# Mutating a minibinder against the pilus assembly protein PilZ

Target, PilZ from Bacillaceae: MLKIGDVINLETSDGNGERLKCKLVERKGNQLYIDYPINAITGRSAYLMLGTELIASFVNKDHNAFHFQTEVTGRVKENIPMISITYPGDNMLIRIQRREFVRVDTSVDVAIHPKQDEFQPIIAVTTDISAGGSAILLPKSTKLKQGQEIVVWFSLPFQNESIEYIKLNAKIIRFIPAENELFLKAPLQFLEIDDATQQTLIRFCFQQQIQLRRKGLITE

Starting binder: RARRRIRRLRRRLRRTRHDMSDPAIYRALRAAFRAVARIIKENGGSEEDKERLRSILEELQAIRLPVFERRIRRHERRKRRRRRR

Predicted complex (target, then binder):
Amino acid sequence: MLKIGDVINLETSDGNGERLKCKLVERKGNQLYIDYPINAITGRSAYLMLGTELIASFVNKDHNAFHFQTEVTGRVKENIPMISITYPGDNMLIRIQRREFVRVDTSVDVAIHPKQDEFQPIIAVTTDISAGGSAILLPKSTKLKQGQEIVVWFSLPFQNESIEYIKLNAKIIRFIPAENELFLKAPLQFLEIDDATQQTLIRFCFQQQIQLRRKGLITE
Amino acid sequence: RARRRIRRLRRRLRRTRHDMSDPAIYRALRAAFRAVARIIKENGGSEEDKERLRSILEELQAIRLPVFERRIRRHERRKRRRRRR
């Protein structure tokens, strides 16, 4: 299962979206000792306070992905600086679905509807989309909240100029800064998506990925 | 200047507001909005200019939303007819 030398990804429980990477150095009972984690984007070492709650994930040799909740318990310096974190045991791991959906950076038109008429519908655009989720741009004045469940309609333009419309339920995971100061970026998790809708999204994302790659070759 | 570009964008929105049923016109205007917003971010813009852009976005959303919802309803009706065959 989890073995010395395995790469462990860490994410803070507050959901700010930053991902850290580290390696397992030693395993003793219910404690793991890792090297100092680095931010996967910036490459800088991350400072983790004692008691920080994290979600850890790793992939085993059989290519199965798992995650578990953990907490920073200490700092130790022997041959290298290390951080200790809790480990719940192999039998307490939560398996992550191995298949990853293609995610594309594309702007798709969306209409956001309330589940219970608690707000007037809002039109927005995505920054990216996959079969499991999307991120949308909302004005900073939005009254939508983290954790709110919404109904989202997507207008999916396919390469043959046909437009397919899909409807699904989603949950707003969090709000993060967008490149444009007027907006917030809101990652969404799709809820209870049926097979037909999921296949439509998979097909759309695949076509967009091919189109983006072809565009780069043609604009040369 | 930032004010001139915002003014041109608002004028373009008003000239094309009746054509927002065409998805290509809507997408072109949305792209123009994002281009102006990017230029103002990179070259600096007053809070007044940013508020003017926000007003344009609200106008754009108000015009487009009913059109989008009508297309959704039409699409759903077509699906129901095919299933009844």
């Amino acid at each position: 299962m989890l073995k010395i030398g395995d790469v462990i990804n860490l994410e803070t429980s507050d959901g700010n979206g930053e991902r850290l990477k580290c390696k397992l150095v030693e395993r003793k009972g219910n404690q793991l000792y890792i090297d100092y984690p680095i931010n996967a984007i910036t490459g800088r070492s991350a400072y983790l306070m004692l008691g920080t709650e994290l979600i850890a994930s790793f992939v085993n040799k059989d290519h199965n992905a798992f995650h578990f909740q953990t907490e920073v318990t200490g700092r130790v310096k022997e041959n290298i600086p290390m951080i200790s974190i809790t480990y719940p045991g192999d039998n307490m791991l939560i398996r992550i679905q191995r298949r990853e959906f293609v995610r594309v950076d594309t702007s798709v038109d969306v209409a956001i509807h309330p589940k219970q008429d608690e707000f007037q519908p809002i039109i927005a655009v995505t920054t990216d989309i996959s079969a499991g989720g999307s991120a949308i741009l909302l004005p900073k004045s939005t009254k939508l909240k983290q954790g709110q469940e919404i109904v989202v309609w997507f207008s999916l333009p396919f390469q043959n100029e046909s437009i397919e419309y899909i409807k699904l339920n989603a949950k707003i995971i969090r709000f993060i800064p967008a490149e444009n100061e007027l907006f917030l970026k809101a990652p969404l998790q799709f809820l209870e998506i049926d097979d037909a809708t999921q296949q439509t999204l998979i097909r759309f994302c695949f076509q967009q990925q091919i189109q983006l790659r072809r565009k780069g070759l043609i604009t040369e | 200047r930032a004010r001139r570009r915002i003014r041109r964008l608002r004028r373009r929105l008003r000239r094309t507001r009746h054509d927002m049923s065409d998805p290509a016109i809507y997408r072109a205007l949305r792209a123009a909005f994002r281009a102006v917003a990017r230029i103002i971010k990179e070259n600096g813009g007053s809070e007044e200019d940013k508020e003017r852009l926000r007003s344009i976005l609200e106008e754009l959303q108000a015009i487009r939303l009913p059109v989008f919802e009508r297309r959704i309803r039409r699409h759903e009706r077509r699906k129901r007819r095919r299933r009844r065959r």

Every structure and every effect on binding described here is computed, not measured.

## Round 1: arginine 30 to glutamate, phenylalanine 33 to leucine, phenylalanine 68 to tyrosine

On binder helix 2, Arg30 forms a salt bridge with target Asp109, and Phe33 contacts target Phe183. On helix 3, Phe68 covers target Asp109, Val110, Ala111, Ile123, Ser155 and Tyr165. Is the variant predicted to bind more strongly or more weakly than the starting design?

Prediction: More weakly, with no reliable pose. Glutamate may repel target Asp109, though the mutations cannot be judged separately.

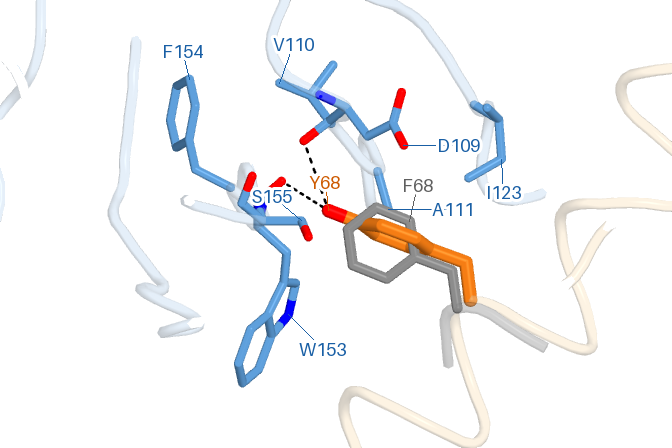
Phenylalanine 68 to tyrosine near target Ala111 and Ile123, with the old side chain gray, the new orange and target residues blue. Throughout, dashed lines are the polar contacts of just the one model drawn; the text goes by what most predictions agree on, which may be fewer bonds.

## Round 2: arginine 30 to lysine, lysine 50 to isoleucine, arginine 71 to valine, isoleucine 72 to threonine

Arg30 pairs with target Asp109. On helix 3, Lys50 pairs with target Glu181, while Arg71 and Ile72 rest on target Tyr165 and Trp153. Would predicted binding differ from the current lead's?

Prediction: Yes, it is far weaker, and placement is uncertain. Losing the Lys50 charge and shortening side chains beside aromatic rings may both hurt.

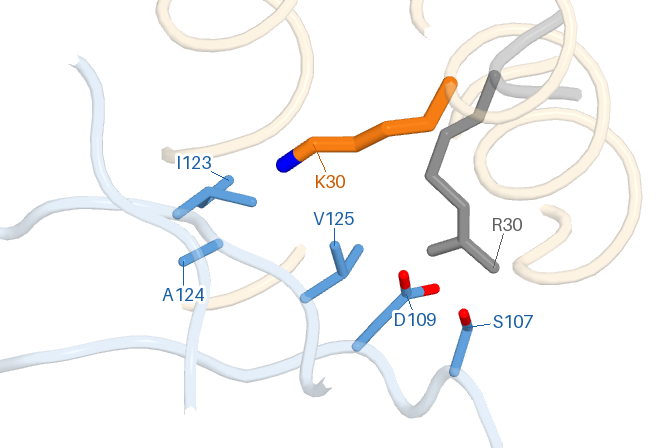
Arginine 30 to lysine near target Asp109 and Val125.

## Round 3: leucine 29 to alanine

Leu29, on helix 2, has no lasting target contact. Should this variant be prioritized?

Prediction: Yes; binding rises, and it becomes the current lead. Ala29 also stays off the target, but binder Phe33 gains target Val125, and binder Ile40 gains target Asn180 and Leu182. The smaller side chain may let the helix settle closer.

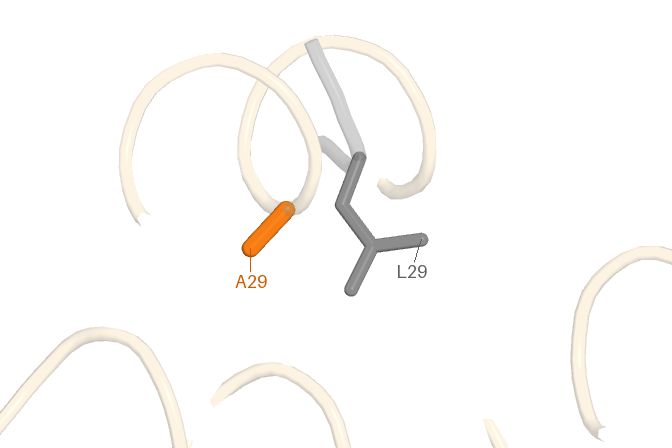
Leucine 29 to alanine, with no target residue close enough to draw.

## Round 4: histidine 75 to tyrosine

His75, on helix 3, lies against target Tyr165 and hydrogen-bonds to its backbone. Is the variant a stronger or weaker predicted binder than the current lead?

Prediction: Far weaker. Tyr75 touches target Glu164 and Tyr165 but loses the hydrogen bond, which may matter in this version of the binder.

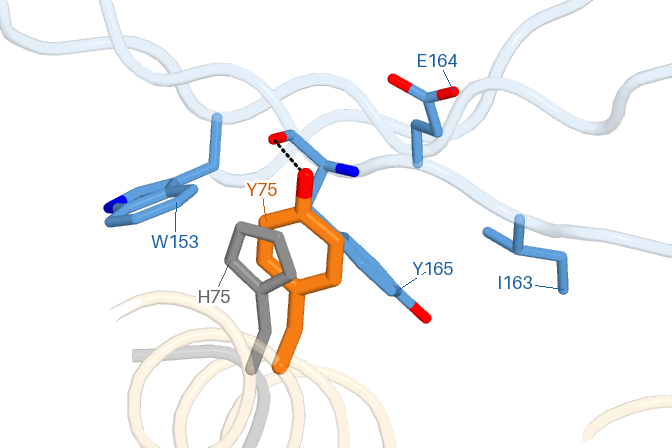
Histidine 75 to tyrosine near target Glu164 and Tyr165.

## Round 5: glutamate 48 to alanine, phenylalanine 68 to methionine, arginine 71 to glutamine, histidine 75 to tyrosine

Glu48 makes no persistent contact. Phe68 covers the target's Ala111 patch, and Arg71 and His75 meet target Tyr165. Would the mutations change predicted binding?

Prediction: Yes, it is much weaker, with no dependable pose. Altering three neighbors of target Tyr165 together may unsettle this design.

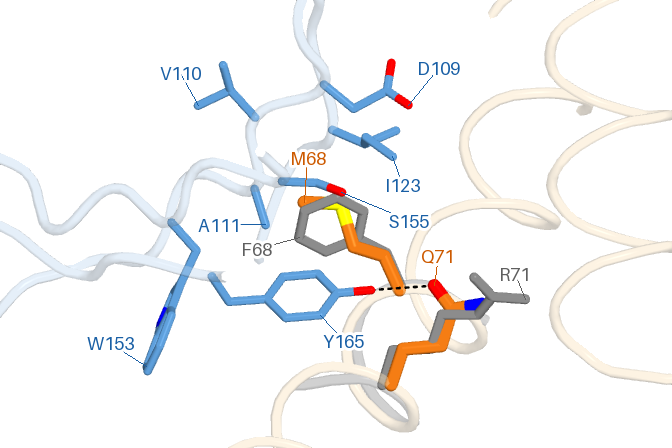
Phenylalanine 68 to methionine and arginine 71 to glutamine near target Ala111 and Tyr165.

## Round 6: glycine 44 to tyrosine, isoleucine 72 to aspartate, glutamate 76 to glutamine

Gly44, in a loop, grazes target Glu181. Ile72 and Glu76 lean on target Trp153. Is this variant worth prioritizing?

Prediction: No; binding falls sharply, and the pose is unresolved. Charged aspartate is probably a poor substitute for isoleucine against a tryptophan ring.

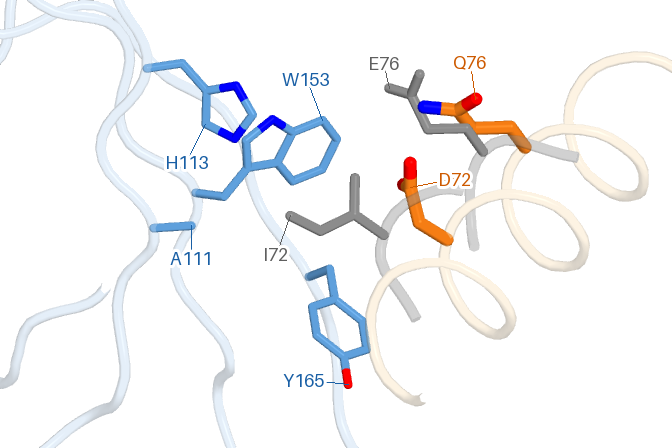
Isoleucine 72 to aspartate and glutamate 76 to glutamine near target Trp153, overlaid on the earlier pose.

## Round 7: tyrosine 26 to leucine, isoleucine 40 to valine, phenylalanine 68 to lysine

On helix 2, Tyr26 hydrogen-bonds to target Asp109, and Ile40 contacts target Asn180 and Leu182. Phe68 covers the target's Ala111 patch. Is predicted binding stronger or weaker?

Prediction: Far weaker, without a trustworthy pose. Leucine cannot supply the hydrogen bond, and lysine may bury a charge on a largely nonpolar surface.

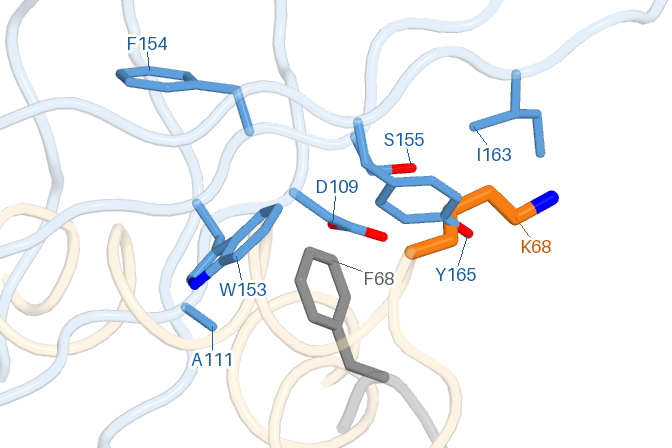
Phenylalanine 68 to lysine near target Ala111 and Tyr165, overlaid on the earlier pose.

## Round 8: phenylalanine 33 to asparagine, lysine 41 to methionine, arginine 54 to leucine, glutamate 76 to lysine

Phe33 contacts target Val125 and Phe183, and Lys41 pairs with target Glu179. Arg54 brushes target Leu182, and Glu76 meets target Trp153. Would predicted binding be any different?

Prediction: Yes, much weaker, with placement unclear. Giving up both a nonpolar ring and a salt bridge is a plausible cause.

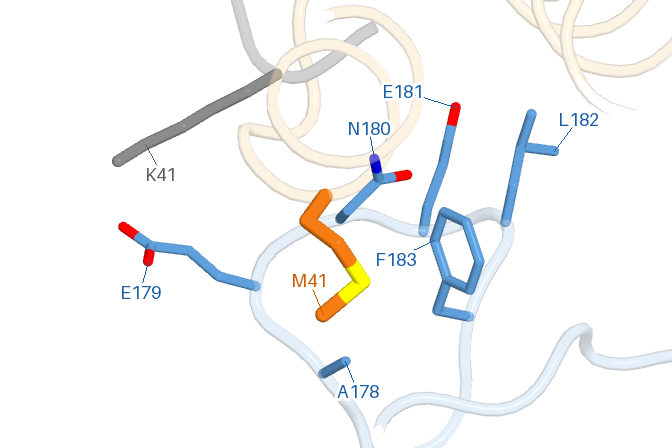
Lysine 41 to methionine near target Glu179, overlaid on the earlier pose.

## Round 9: lysine 50 to isoleucine, leucine 53 to isoleucine, arginine 71 to valine

Lys50 pairs with target Glu181, Leu53 has no regular contact, and Arg71 rests on target Tyr165. Should this variant take priority?

Prediction: No; binding drops steeply, and no clear pose emerges. The salt bridge cannot survive, and three side chains that branch near the backbone may destabilize helix 3.

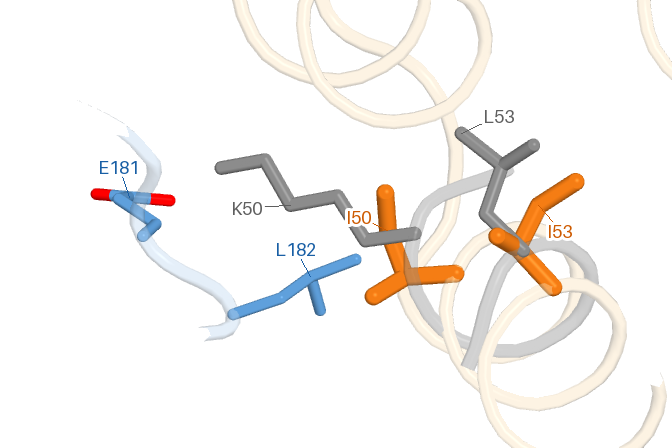
Lysine 50 and leucine 53 to isoleucine near target Glu181 and Leu182.

## Round 10: alanine 37 to phenylalanine, leucine 53 to valine, arginine 54 to alanine, phenylalanine 68 to leucine

Ala37, on helix 2, makes a backbone hydrogen bond to target Asn180. Leu53 and Arg54 make little contact, while Phe68 spans the target's Ala111 patch. Is this a stronger or weaker predicted binder?

Prediction: Far weaker, with an uncertain pose. Leucine may cover too little of the patch, or Phe37 may crowd the interface.

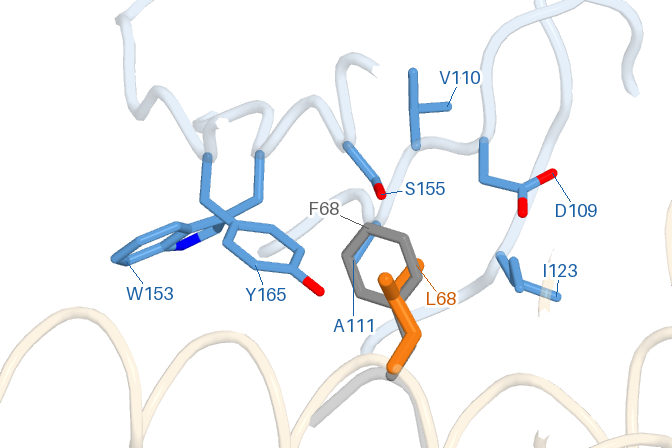
Phenylalanine 68 to leucine near target Ala111 and Ile123.

## Round 11: arginine 34 to histidine, alanine 37 to leucine, arginine 71 to glutamine, histidine 75 to tyrosine

Arg34 hydrogen-bonds to target Ser107, and Ala37's backbone to target Asn180. Arg71 and His75 meet target Tyr165. Would predicted binding differ from the current lead's?

Prediction: Yes, it is stronger, and this becomes the current lead. Leu37 contacts target Phe183, which binder Phe33 releases. His34 only grazes target Ser107 and Val125, while Gln71 and Tyr75 stay on target Tyr165.

Leu37's nonpolar contact may help, though it is not tested alone. Tyr75 hurts by itself in round 4, so its effect seems to depend on the accompanying mutations.

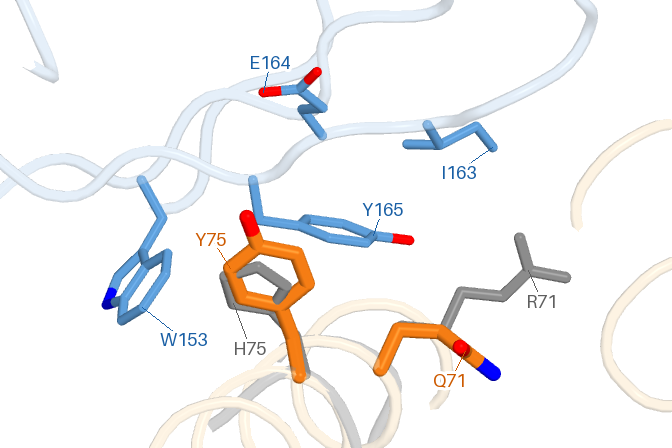
Histidine 75 to tyrosine and arginine 71 to glutamine near target Tyr165.

## Round 12: leucine 53 to valine, glutamine 61 to threonine, glutamate 69 to aspartate

Along helix 3, Leu53 brushes target Leu182, Gln61 hydrogen-bonds to the backbone of target Ile123, and Glu69 hydrogen-bonds to target His113. Should this variant be prioritized?

Prediction: No; binding falls sharply. Thr61 still touches target Ile123, but both hydrogen bonds vanish, probably because the shorter side chains cannot reach. Binder Tyr26 also loses its bond to target Asp109, and binder Leu57 leaves target Phe183.

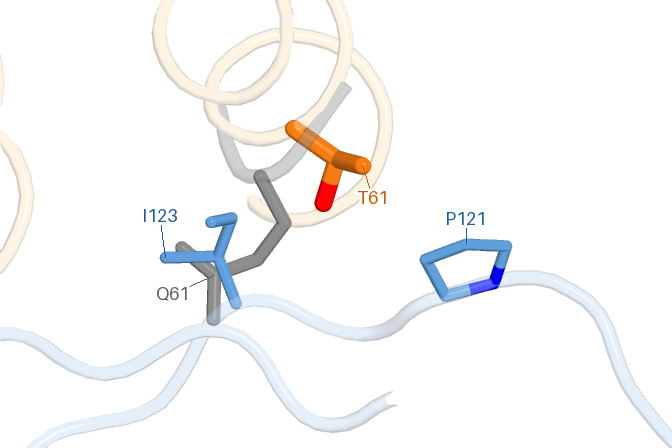
Glutamine 61 to threonine near target Pro121 and Ile123.

## Round 13: tyrosine 26 to arginine, lysine 41 to leucine, lysine 50 to arginine, glutamate 76 to glutamine

Tyr26 hydrogen-bonds to target Asp109, Lys41 and Lys50 pair with target Glu179 and Glu181, and Glu76 contacts target Trp153. Is predicted binding stronger or weaker?

Prediction: Far weaker, and the binder shifts. Arg50 and Gln76 keep those partners, but Arg26 has no stable contact, and Leu41 trades its salt bridge for target Leu137. These losses may loosen helix 2, despite a new hydrogen bond from binder His34 to target Asp109.

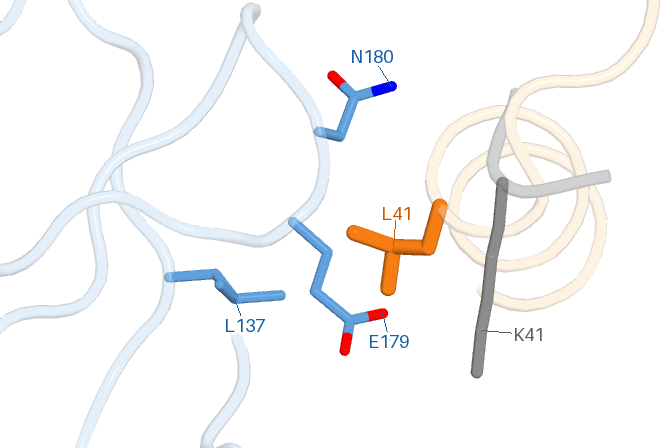
Lysine 41 to leucine near target Leu137 and Glu179.

## Round 14: leucine 9 to phenylalanine, arginine 30 to threonine, phenylalanine 68 to methionine

Leu9, on helix 1, has no lasting contact. Arg30 pairs with target Asp109 and hydrogen-bonds to the backbone of target Ser107. Phe68 covers the target's Ala111 patch. Would predicted binding change?

Prediction: Yes, it is stronger, giving a new current lead. Phe9 stays off the target, and Thr30 only skims target Asp109, so the Arg30 salt bridge appears dispensable here. Met68 keeps target Asp109, Val110, Ala111 and Ile123, while binder Ile72 gains target Tyr165.

Flexible methionine may suit this patch, but it also appears in round 5's much weaker prediction. The contacts do not settle which mutation helps.

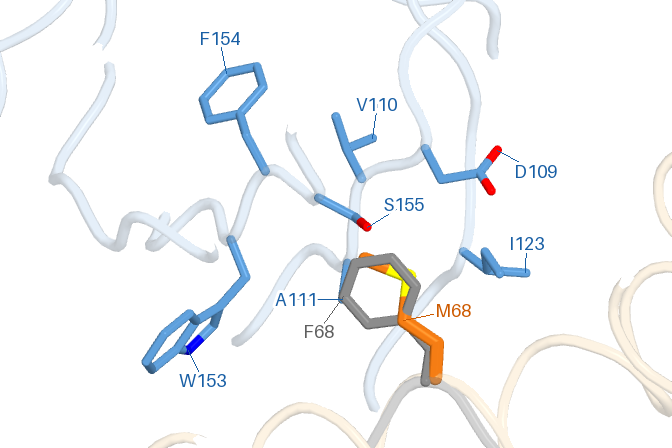
Phenylalanine 68 to methionine near target Val110, Ala111 and Ile123.

## Round 15: tyrosine 26 to histidine, methionine 68 to leucine, glutamate 69 to glutamine

Tyr26 contacts target Asp109 and Ile123, Met68 covers the target's Ala111 patch, and Glu69 hydrogen-bonds to target His113. Does this variant deserve priority?

Prediction: No; binding drops steeply. His26 keeps a hydrogen bond to target Asp109 but loses target Ile123. Leu68 reaches only target Ala111 and Ile123, and Gln69 merely brushes target His113 and Pro121. Similar chemistry apparently cannot replace exact fit.

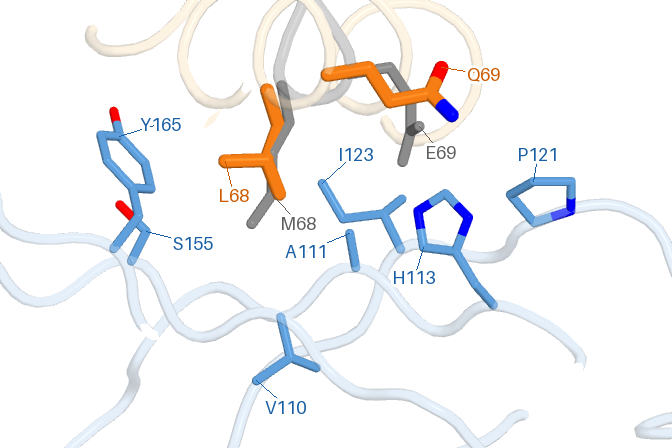
Methionine 68 to leucine and glutamate 69 to glutamine near target Ala111 and His113.

## Round 16: lysine 50 to threonine, glutamine 61 to tyrosine, arginine 64 to lysine

Lys50 and Arg64 form salt bridges with target Glu181 and Asp109, and Gln61 hydrogen-bonds to the backbone of target Ile123. Is this a stronger or weaker predicted binder?

Prediction: Far weaker, with no reliable placement. Threonine removes a charge, and tyrosine probably cannot reproduce glutamine's bond.

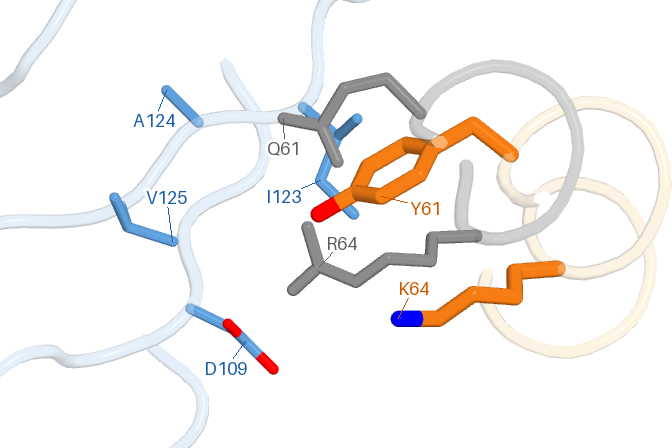
Glutamine 61 to tyrosine and arginine 64 to lysine near target Asp109 and Ile123, overlaid on the earlier pose.

## Round 17: tyrosine 26 to phenylalanine, arginine 54 to histidine, arginine 64 to serine, leucine 65 to phenylalanine

Tyr26 and Arg64 both bond to target Asp109. Arg54 grazes target Leu182, and Leu65 rests on target Pro121 and Ile123. Would predicted binding be any different?

Prediction: Yes, far weaker, and the pose is uncertain. Removing both the hydroxyl and the charge that engage target Asp109 is a likely contributor.

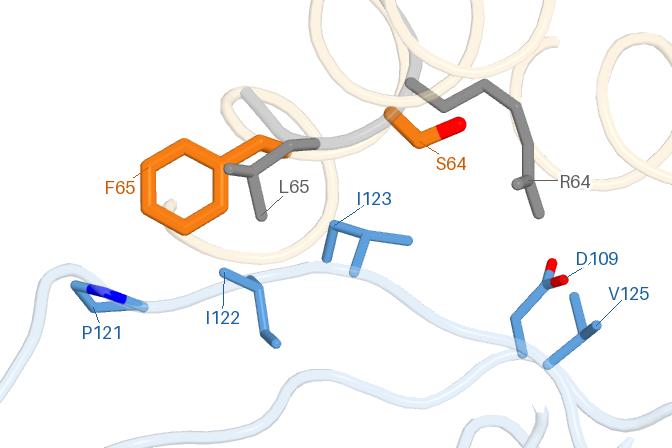
Leucine 65 to phenylalanine and arginine 64 to serine near target Asp109, Pro121 and Ile123.

## The resulting design

The best design combines the mutations of rounds 3, 11 and 14. It is predicted to bind far better than the start, with a confidently modelled interface.

Final binder: RARRRIRRFRRRLRRTRHDMSDPAIYRAATAAFHAVLRIIKENGGSEEDKERLRSILEELQAIRLPVMERQIRRYERRKRRRRRR

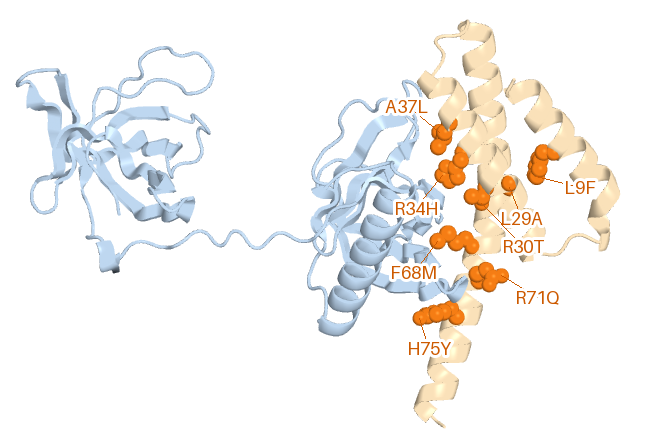
The final complex, with the target pale blue, the binder pale orange and mutated side chains as orange spheres.

## What this target wants from a binder

The predictions favor nonpolar coverage of the target's strands. Binder Met68 and Leu65 cover the surface around target Ala111 and Ile123, while binder Ile72 meets target Trp153 and Tyr165, flanked by binder Gln71, Tyr75 and Glu76. Binder Phe33, Leu37, Ile40 and Leu57 extend the contact across target Val125, Leu182 and Phe183. A small residue at binder position 29 appears to help indirectly.

They also favor polar side chains with enough reach: binder Tyr26 and Arg64 for target Asp109, binder Gln61 for the target Ile123 backbone, and binder Glu69 for target His113. Positive charges at binder positions 41 and 50 complement target Glu179 and Glu181.

The predictions argue against shortening or neutralizing these polar partners, placing leucine or lysine at binder position 68, making positions 33 or 72 polar, or introducing Tyr75 alone. Most of this evidence comes from combined mutations, so advice on individual positions remains an inference.